# A minibinder against a Bernardetia RNA 2',3'-cyclic phosphodiesterase

The target was RNA 2',3'-cyclic phosphodiesterase from Bernardetia, possibly a single domain of it.

Target sequence: MTPPLQKTSRLFIAIPLPQFLKEALQECQEWLSSYPEMKVIKNWVETSKMHITLHFLGDVSHQKISQIQEIVNQIAKEFPLTLTMKDFGTFRNNELPHVLWVGIDKNEALANLHEKLAQKLEAIDLEIENSENYNPHVTLAYIRTNDEAKKAIKERLKKILVGEIGVWDSNEIELISSTQTQEGSVYKVIS

Starting binder: MVIARPIKASAEEVKEALEENGIKADVKGVEKDGVVIVVREGEKEELEKAQKKILEILRELNQ

Predicted structure:
């Protein structure tokens, strides 16, 4: 007996950003890149790829896509959410930054929606990384350089005030496929 | 410091209002009815005051 071949796609679920916030984040990137310490950063995220990740699903069988889309449609009914974008942060390895991001301020409705989505995905046998400490954010850059340069970046970031970039009503949630190419990932919204 | 808001005033009107209130900033119009305001210099406390004032000015321009 020959098992059927299953085709998969690399999927994630995200909240898209309105264009005016993508343009504000591009200005943040240009502003930050003007500091001498930041010149070493080469991996600034393209504005077309900016988003707030809800869940990364990994490689998913095409047979499950319709079930996932139905779950996404159910969760979409809990929008709109009013979200606030503020403050820089970093993800760190050995106390040195390797990802630079802008945060989404604490929002109980968003946290509850993230947890509810996780439960529905697990109910259809998807293994997802479900963190009870969800940290919604928008990635601005990946920091790939030596430790000395990372220390200089860290010290510069302590002196910068970002504050409250914007407040908006978010009303969409998307299921997105990611395909790797030689020039980076390519995102496609699944309808 | 970067602030983005929907606003019907032009970027030129926003820039003028900020200058009248002593705020030095770059102002760009974005998309249909929005602005992005960048304040590049200042100490943290000064920037916090500027942020509050900018938001007040934008609210008044949106009336």
């Amino acid at each position: 007996m020959t098992p059927p071949l299953q085709k998969t796609s690399r999927l994630f679920i995200a909240i898209p950003l309105p264009q005016f916030l993508k343009e504000a984040l591009q200005e943040c990137q240009e502003w930050l890149s003007s500091y001498p310490e930041m010149k070493v950063i080469k991996n600034w995220v393209e504005t077309s790829k900016m988003h707030i990740t809800l869940h990364f699903l990994g490689d998913v069988s095409h047979q499950k896509i319709s079930q996932i889309q139905e779950i996404v449609n159910q969760i979409a009914k809990e929008f709109p959410l009013t979200l606030t974008m503020k403050d820089f942060g970093t993800f760190r390895n050995n106390e040195l930054p390797h990802v630079l991001w802008v945060g989404i301020d604490k929002n109980e409705a968003l946290a509850n929606l993230h947890e509810k989505l996780a439960q529905k995905l697990e109910a259809i046998d998807l293994e997802i990384e479900n963190s009870e400490n969800y940290n919604p954010h928008v990635t601005l850059a990946y920091i790939r350089t030596n430790d000395e340069a990372k220390k200089a970046i860290k010290e510069r970031l302590k002196k910068i005030l970002v504050g409250e970039i914007g407040v908006w009503d978010s009303n969409e949630i998307e299921l997105i496929s990611s395909t790797q190419t030689q020039e980076g990932s390519v995102y496609k919204v699944i309808s | 410091m970067v602030i983005a808001r929907p606003i019907k005033a032009s970027a030129e009107e926003v820039k003028e209002a900020l200058e009248e209130n002593g705020i030095k900033a770059d102002v760009k119009g974005v998309e249909k009815d929005g602005v992005v305001i960048v304040v590049r210099e200042g100490e943290k406390e000064e920037l916090e005051k500027a942020q509050k004032k900018i938001l007040e000015i934008l609210r008044e321009l949106n009336q």

Every structure and every effect on binding described here came from computation, not experiment.

## The first strand and its neighbours

The first step was A4->K/E48->L. The binder's A4, in its first strand, lay against target F20 and shared a backbone hydrogen bond with target I165, while E48, in its second helix, grazed target L161. Against the incumbent, the starting design, the pair likely lost heavily on binding. No reliable complex emerged. Lysine may have been too long to fit where the strands met, but the changes were not separated.

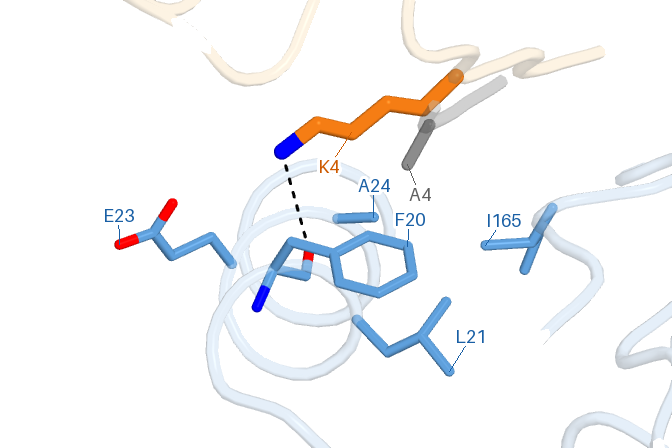
A4->K beside target F20, A24 and I165, with the old side chain gray, the new one orange and target residues blue. In every panel, a dashed line is a polar contact in that particular model; the discussion ignores those that don't recur across predictions.

Next came R5->I/V30->I. Binder R5 formed a salt bridge with target E164 and a hydrogen bond to the backbone of target I165; V30, in the second strand, touched target F20 and E23. Predicted affinity fell sharply, and the binder could not be placed with confidence. Isoleucine cannot form a salt bridge, a plausible cause, though extra bulk at position 30 may have contributed.

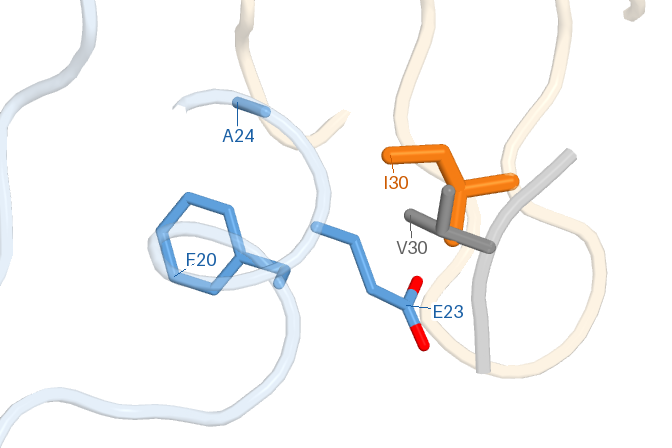
V30->I with target F20, E23 and A24.

A4->G, made alone, removed the methyl group that met target F20. With this change, the complex was expected to be less stable. Its geometry was uncertain, but alanine probably supplied both a small nonpolar contact and a steadier strand than flexible glycine could.

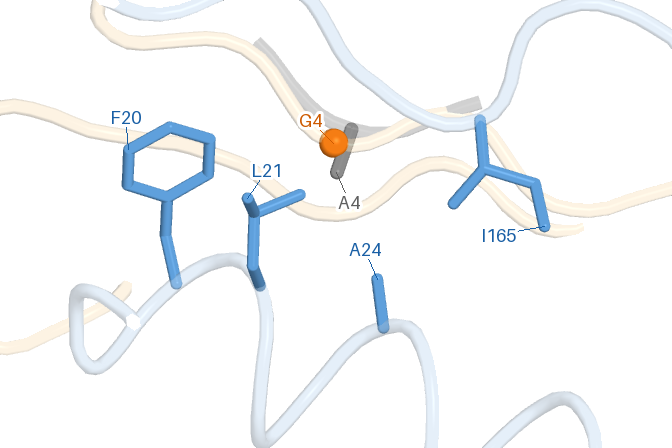
A4->G with target F20, L21, A24 and I165.

A4->V/R40->W enlarged the same alanine and replaced a binder loop arginine that only skirted target E27, W31 and Y35. The variant was predicted to lose much of its affinity, again without a dependable binding mode. Tryptophan could have been responsible, but the steps at position 4 together suggested a tight space suited to alanine.

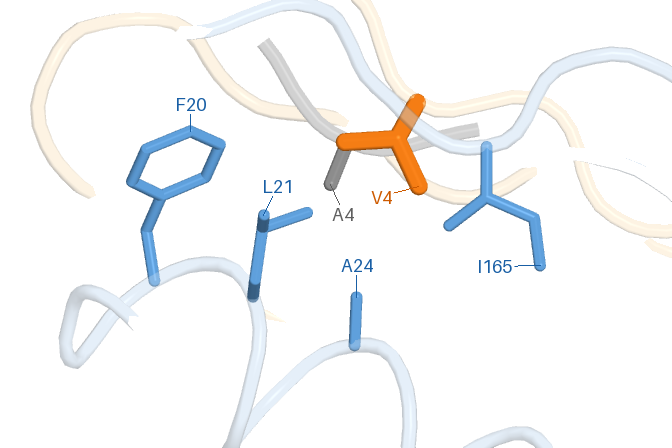
A4->V with target F20, L21, A24 and I165.

In V2->Y/R5->L, the binder exchanged a valine resting on target A24 and C28, along with the arginine paired to target E164. Against the incumbent, this likely lost by a wide margin. The model settled on no trustworthy arrangement. Crowding by tyrosine and loss of the salt bridge were both credible explanations.

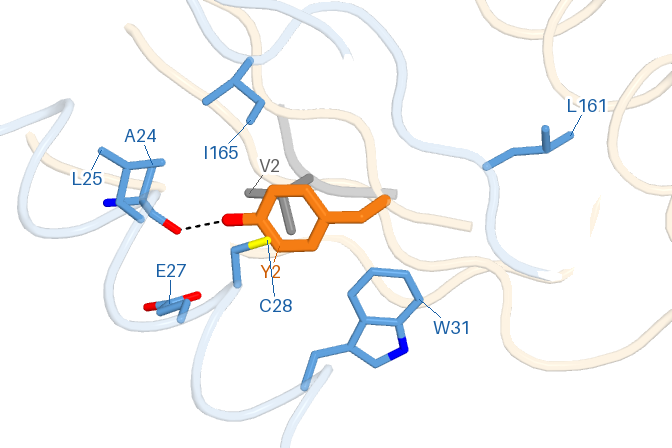
V2->Y among target A24, C28, W31, L161 and I165.

## The edges of the binder's sheet

P6->K/K32->G changed a first-strand proline that touched target F20 and a loop lysine with no lasting target contact. Predicted affinity rose greatly, and the variant became the incumbent. K6 still met F20, and G32 stayed clear of the target. Elsewhere, binder R40 reached target W31 and binder Q51 reached target G163, while binder V38 left target E27. Removing proline may have regularized the strand, or glycine may have eased the turn; neither change could be credited alone.

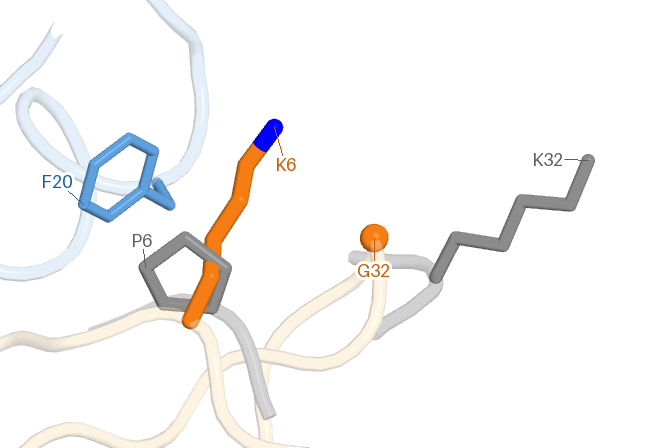
P6->K/K32->G, shown with target F20.

The following step was V2->I/Q51->F. Binder V2 now touched target A24, C28 and W31, and Q51, in the second helix, lay against target G163 and hydrogen-bonded to the backbone of E164. With both changes, the modelled complex became less stable. I2 kept C28 and W31 but not A24, and F51 touched E164 without the hydrogen bond. Binder M1 and E48 also lost target L161. Phenylalanine's inability to satisfy a polar backbone group was a possible cause.

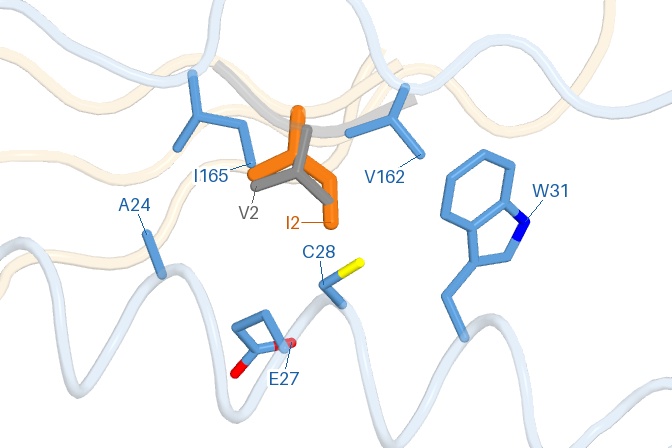
V2->I with target A24, C28, W31 and I165.

R40->Q/E48->D shortened the binder side chains resting on target W31 and L161, respectively. The variant was predicted to suffer a large loss of affinity. Q40 merely brushed target W31 and Y35, and D48 did the same at target L161 and V162. Long charged side chains can cover nonpolar surface with their hydrocarbon segments, and these replacements probably lacked the reach.

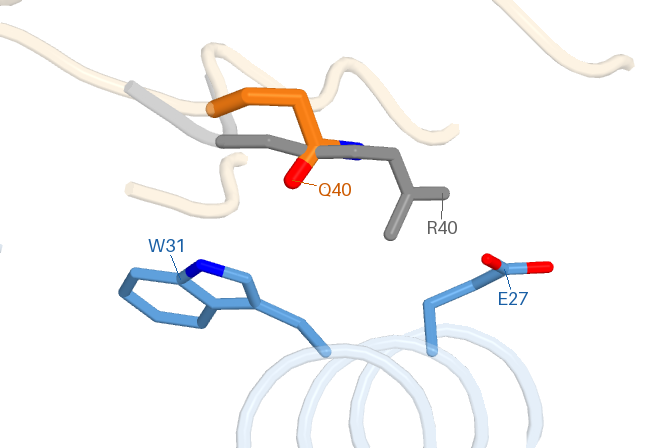
R40->Q with target E27 and W31.

V36->Y altered a third-strand residue of the binder that sat on target A24 and E27. Against the incumbent, it likely lost on binding. Y36 kept those neighbours and added target E23, while binder V30 reached target Q19 and binder D33 hydrogen-bonded to the backbone of Q19 and F20. However, binder R40, L47 and Q51 lost their packing against target W31, L161 and G163, respectively. The large ring seemed to tilt the binder toward one end of the site at the other's expense.

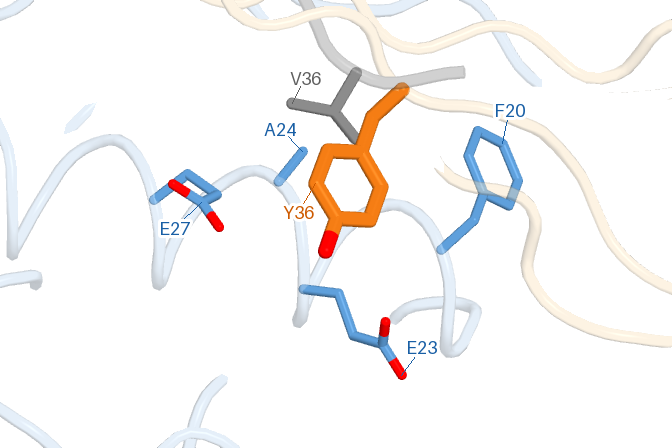
V36->Y with target F20, E23, A24 and E27.

## The target's loop and the helix bearing F20

Q51->H replaced only the binder glutamine that met target G163 and the E164 backbone. Predicted affinity went down. H51 preserved the hydrogen bond but lay against E164 instead of G163, as phenylalanine had. A rigid ring apparently fitted this loop less well than a flexible amide, even when it could hydrogen-bond.

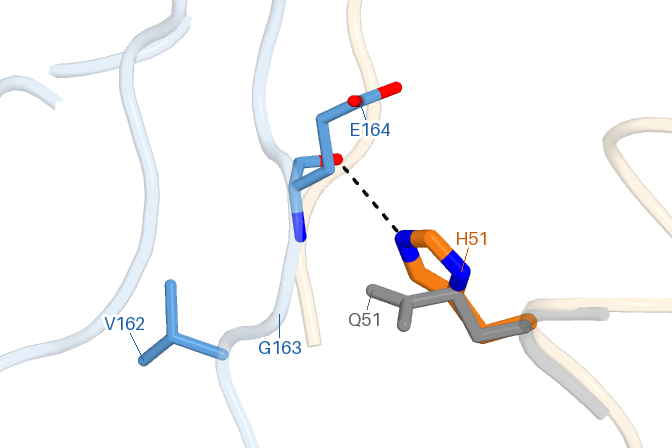
Q51->H with target V162, G163 and E164.

G34->S added a side chain in the binder's third strand, where glycine had made no consistent target contact. With serine there, the complex was expected to be more stable, and the variant became the incumbent. S34 touched target F20. Binder R5 gained target G166, binder K28 formed a salt bridge with target E23, and binder V36 also reached E23, although binder M1 left target L161. Serine probably filled a small gap beside F20 and may have stiffened the strand.

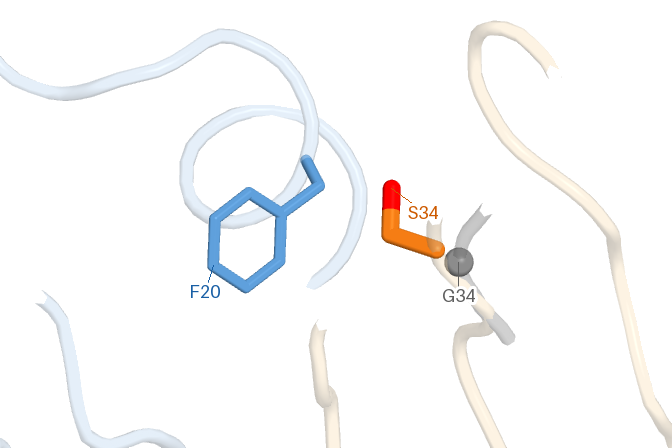
G34->S with target F20.

V2->G/Q51->K removed the binder's side chain at target A24 and C28 and put a positive charge in place of the amide at target G163 and E164. The variant was predicted to lose affinity severely. No convincing complex was obtained. An emptied nonpolar pocket or a poorer match to the loop could each have explained this.

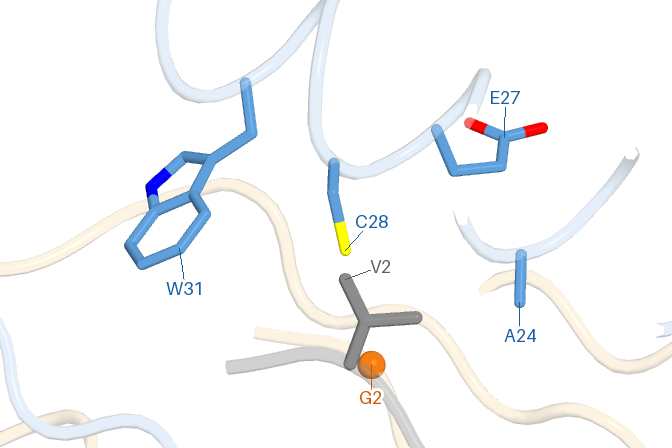
V2->G with target A24, E27, C28 and W31.

V30->L/E31->R changed the binder's valine at target F20 and E23 and the adjacent loop glutamate, which touched target Q19. Against the incumbent, the pair likely lost on binding. L30 met F20 and target A24, while R31 formed a salt bridge and, through its backbone, a hydrogen bond with E23. Binder V2 and V38 gained target W31, and binder M1 regained target L161. Yet the binder lost the contacts of V2 with A24, R5 with target G166, and K28 with E23. The new salt bridge thus seemed only to replace an existing one as the interface shifted.

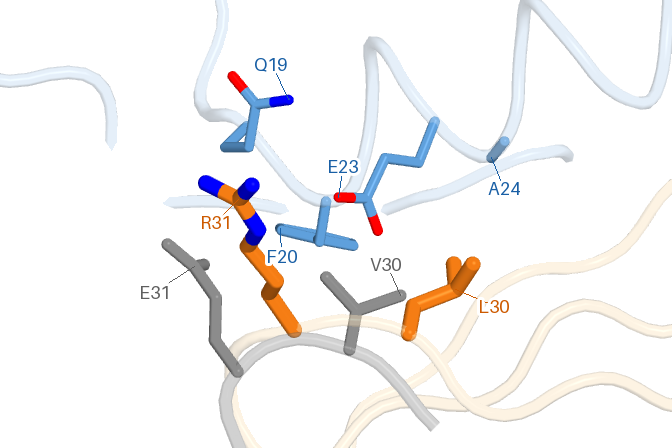
V30->L/E31->R with target Q19, F20, E23 and A24.

## The first strand's flanks

V2->I, now alone, added a carbon to the binder side chain on target A24 and C28. Predicted affinity stayed about the same, and the incumbent was retained. I2 additionally touched target E27, W31 and I165 and formed a backbone hydrogen bond with target V162. Binder M1 made a similar bond with target L161, which binder E48 no longer touched. The extra contacts brought no clear benefit. This tolerance pointed to Q51->F as the liability in the earlier pair, although the background differed.

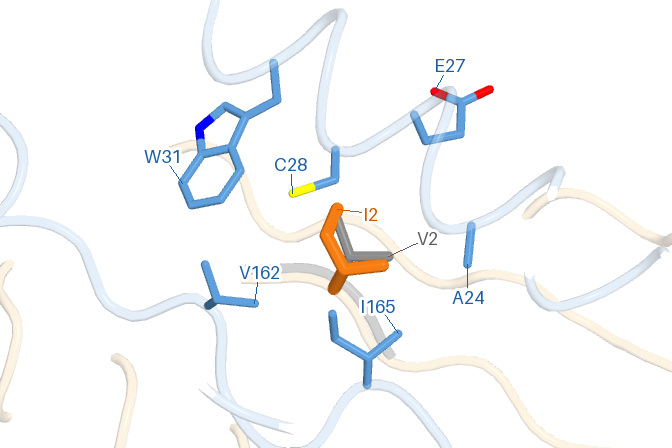
V2->I with target A24, E27, C28, W31, V162 and I165.

R5->E/K6->P reversed the charge of the binder residue engaging target E164, I165 and G166, and restored proline where lysine met target F20. With these changes, the complex was expected to be far less stable. P6 still touched F20, but E5 gave up the arginine's contacts and only grazed F20. Binder E31 also came close to the like-charged target E23. Losing the salt bridge fitted every replacement of R5, though proline may have added its own penalty.

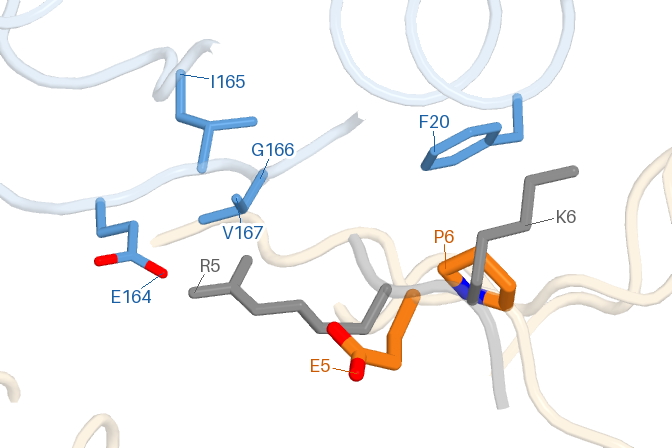
R5->E/K6->P with target F20, E164, I165, G166 and V167.

## The interface as a whole

The best design carried P6->K/K32->G/G34->S. It had a confidently modelled interface and was predicted to bind far better than the starting binder.

Final binder: MVIARKIKASAEEVKEALEENGIKADVKGVEGDSVVIVVREGEKEELEKAQKKILEILRELNQ

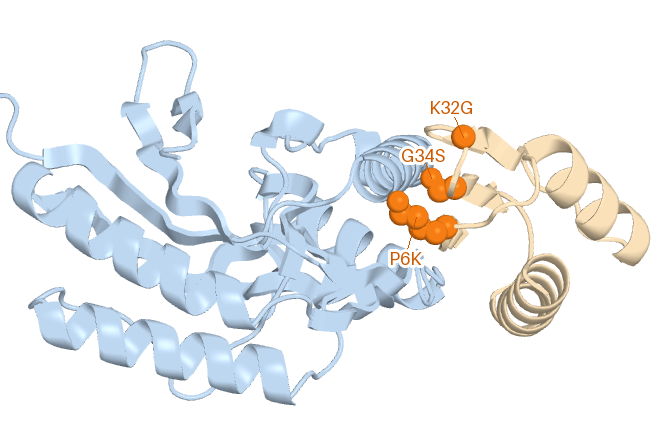
The final complex, with the target pale blue, the binder pale orange and side chains that differ from the start as orange spheres.

The predictions favored a binder whose first strand paired with target I165, with alanine at position 4 beside target F20 and arginine at position 5 facing target E164. Position 2 accepted valine or isoleucine over target A24 and C28. Along that target helix, the preferred design used valines at 30 and 36, serine at 34 against F20, and lysine at 28 to meet the acidic E23 and E27. It kept the long R40 near target E27 and W31, laid K44, L47 and E48 over target L161, and offered the flexible amide of Q51 to the E164 backbone. Lysine at 6 and glycine at 32 were favored as a pair.

On the same computed evidence, the clearest things to avoid were glycine at 4, tyrosine at 36 and histidine at 51. Enlarging A4 or V30, replacing R5, placing glycine or tyrosine at 2, and shortening R40 and E48 were also disfavored, though only in combined changes. Close fit across the whole site appeared to matter more than added contacts in any one place.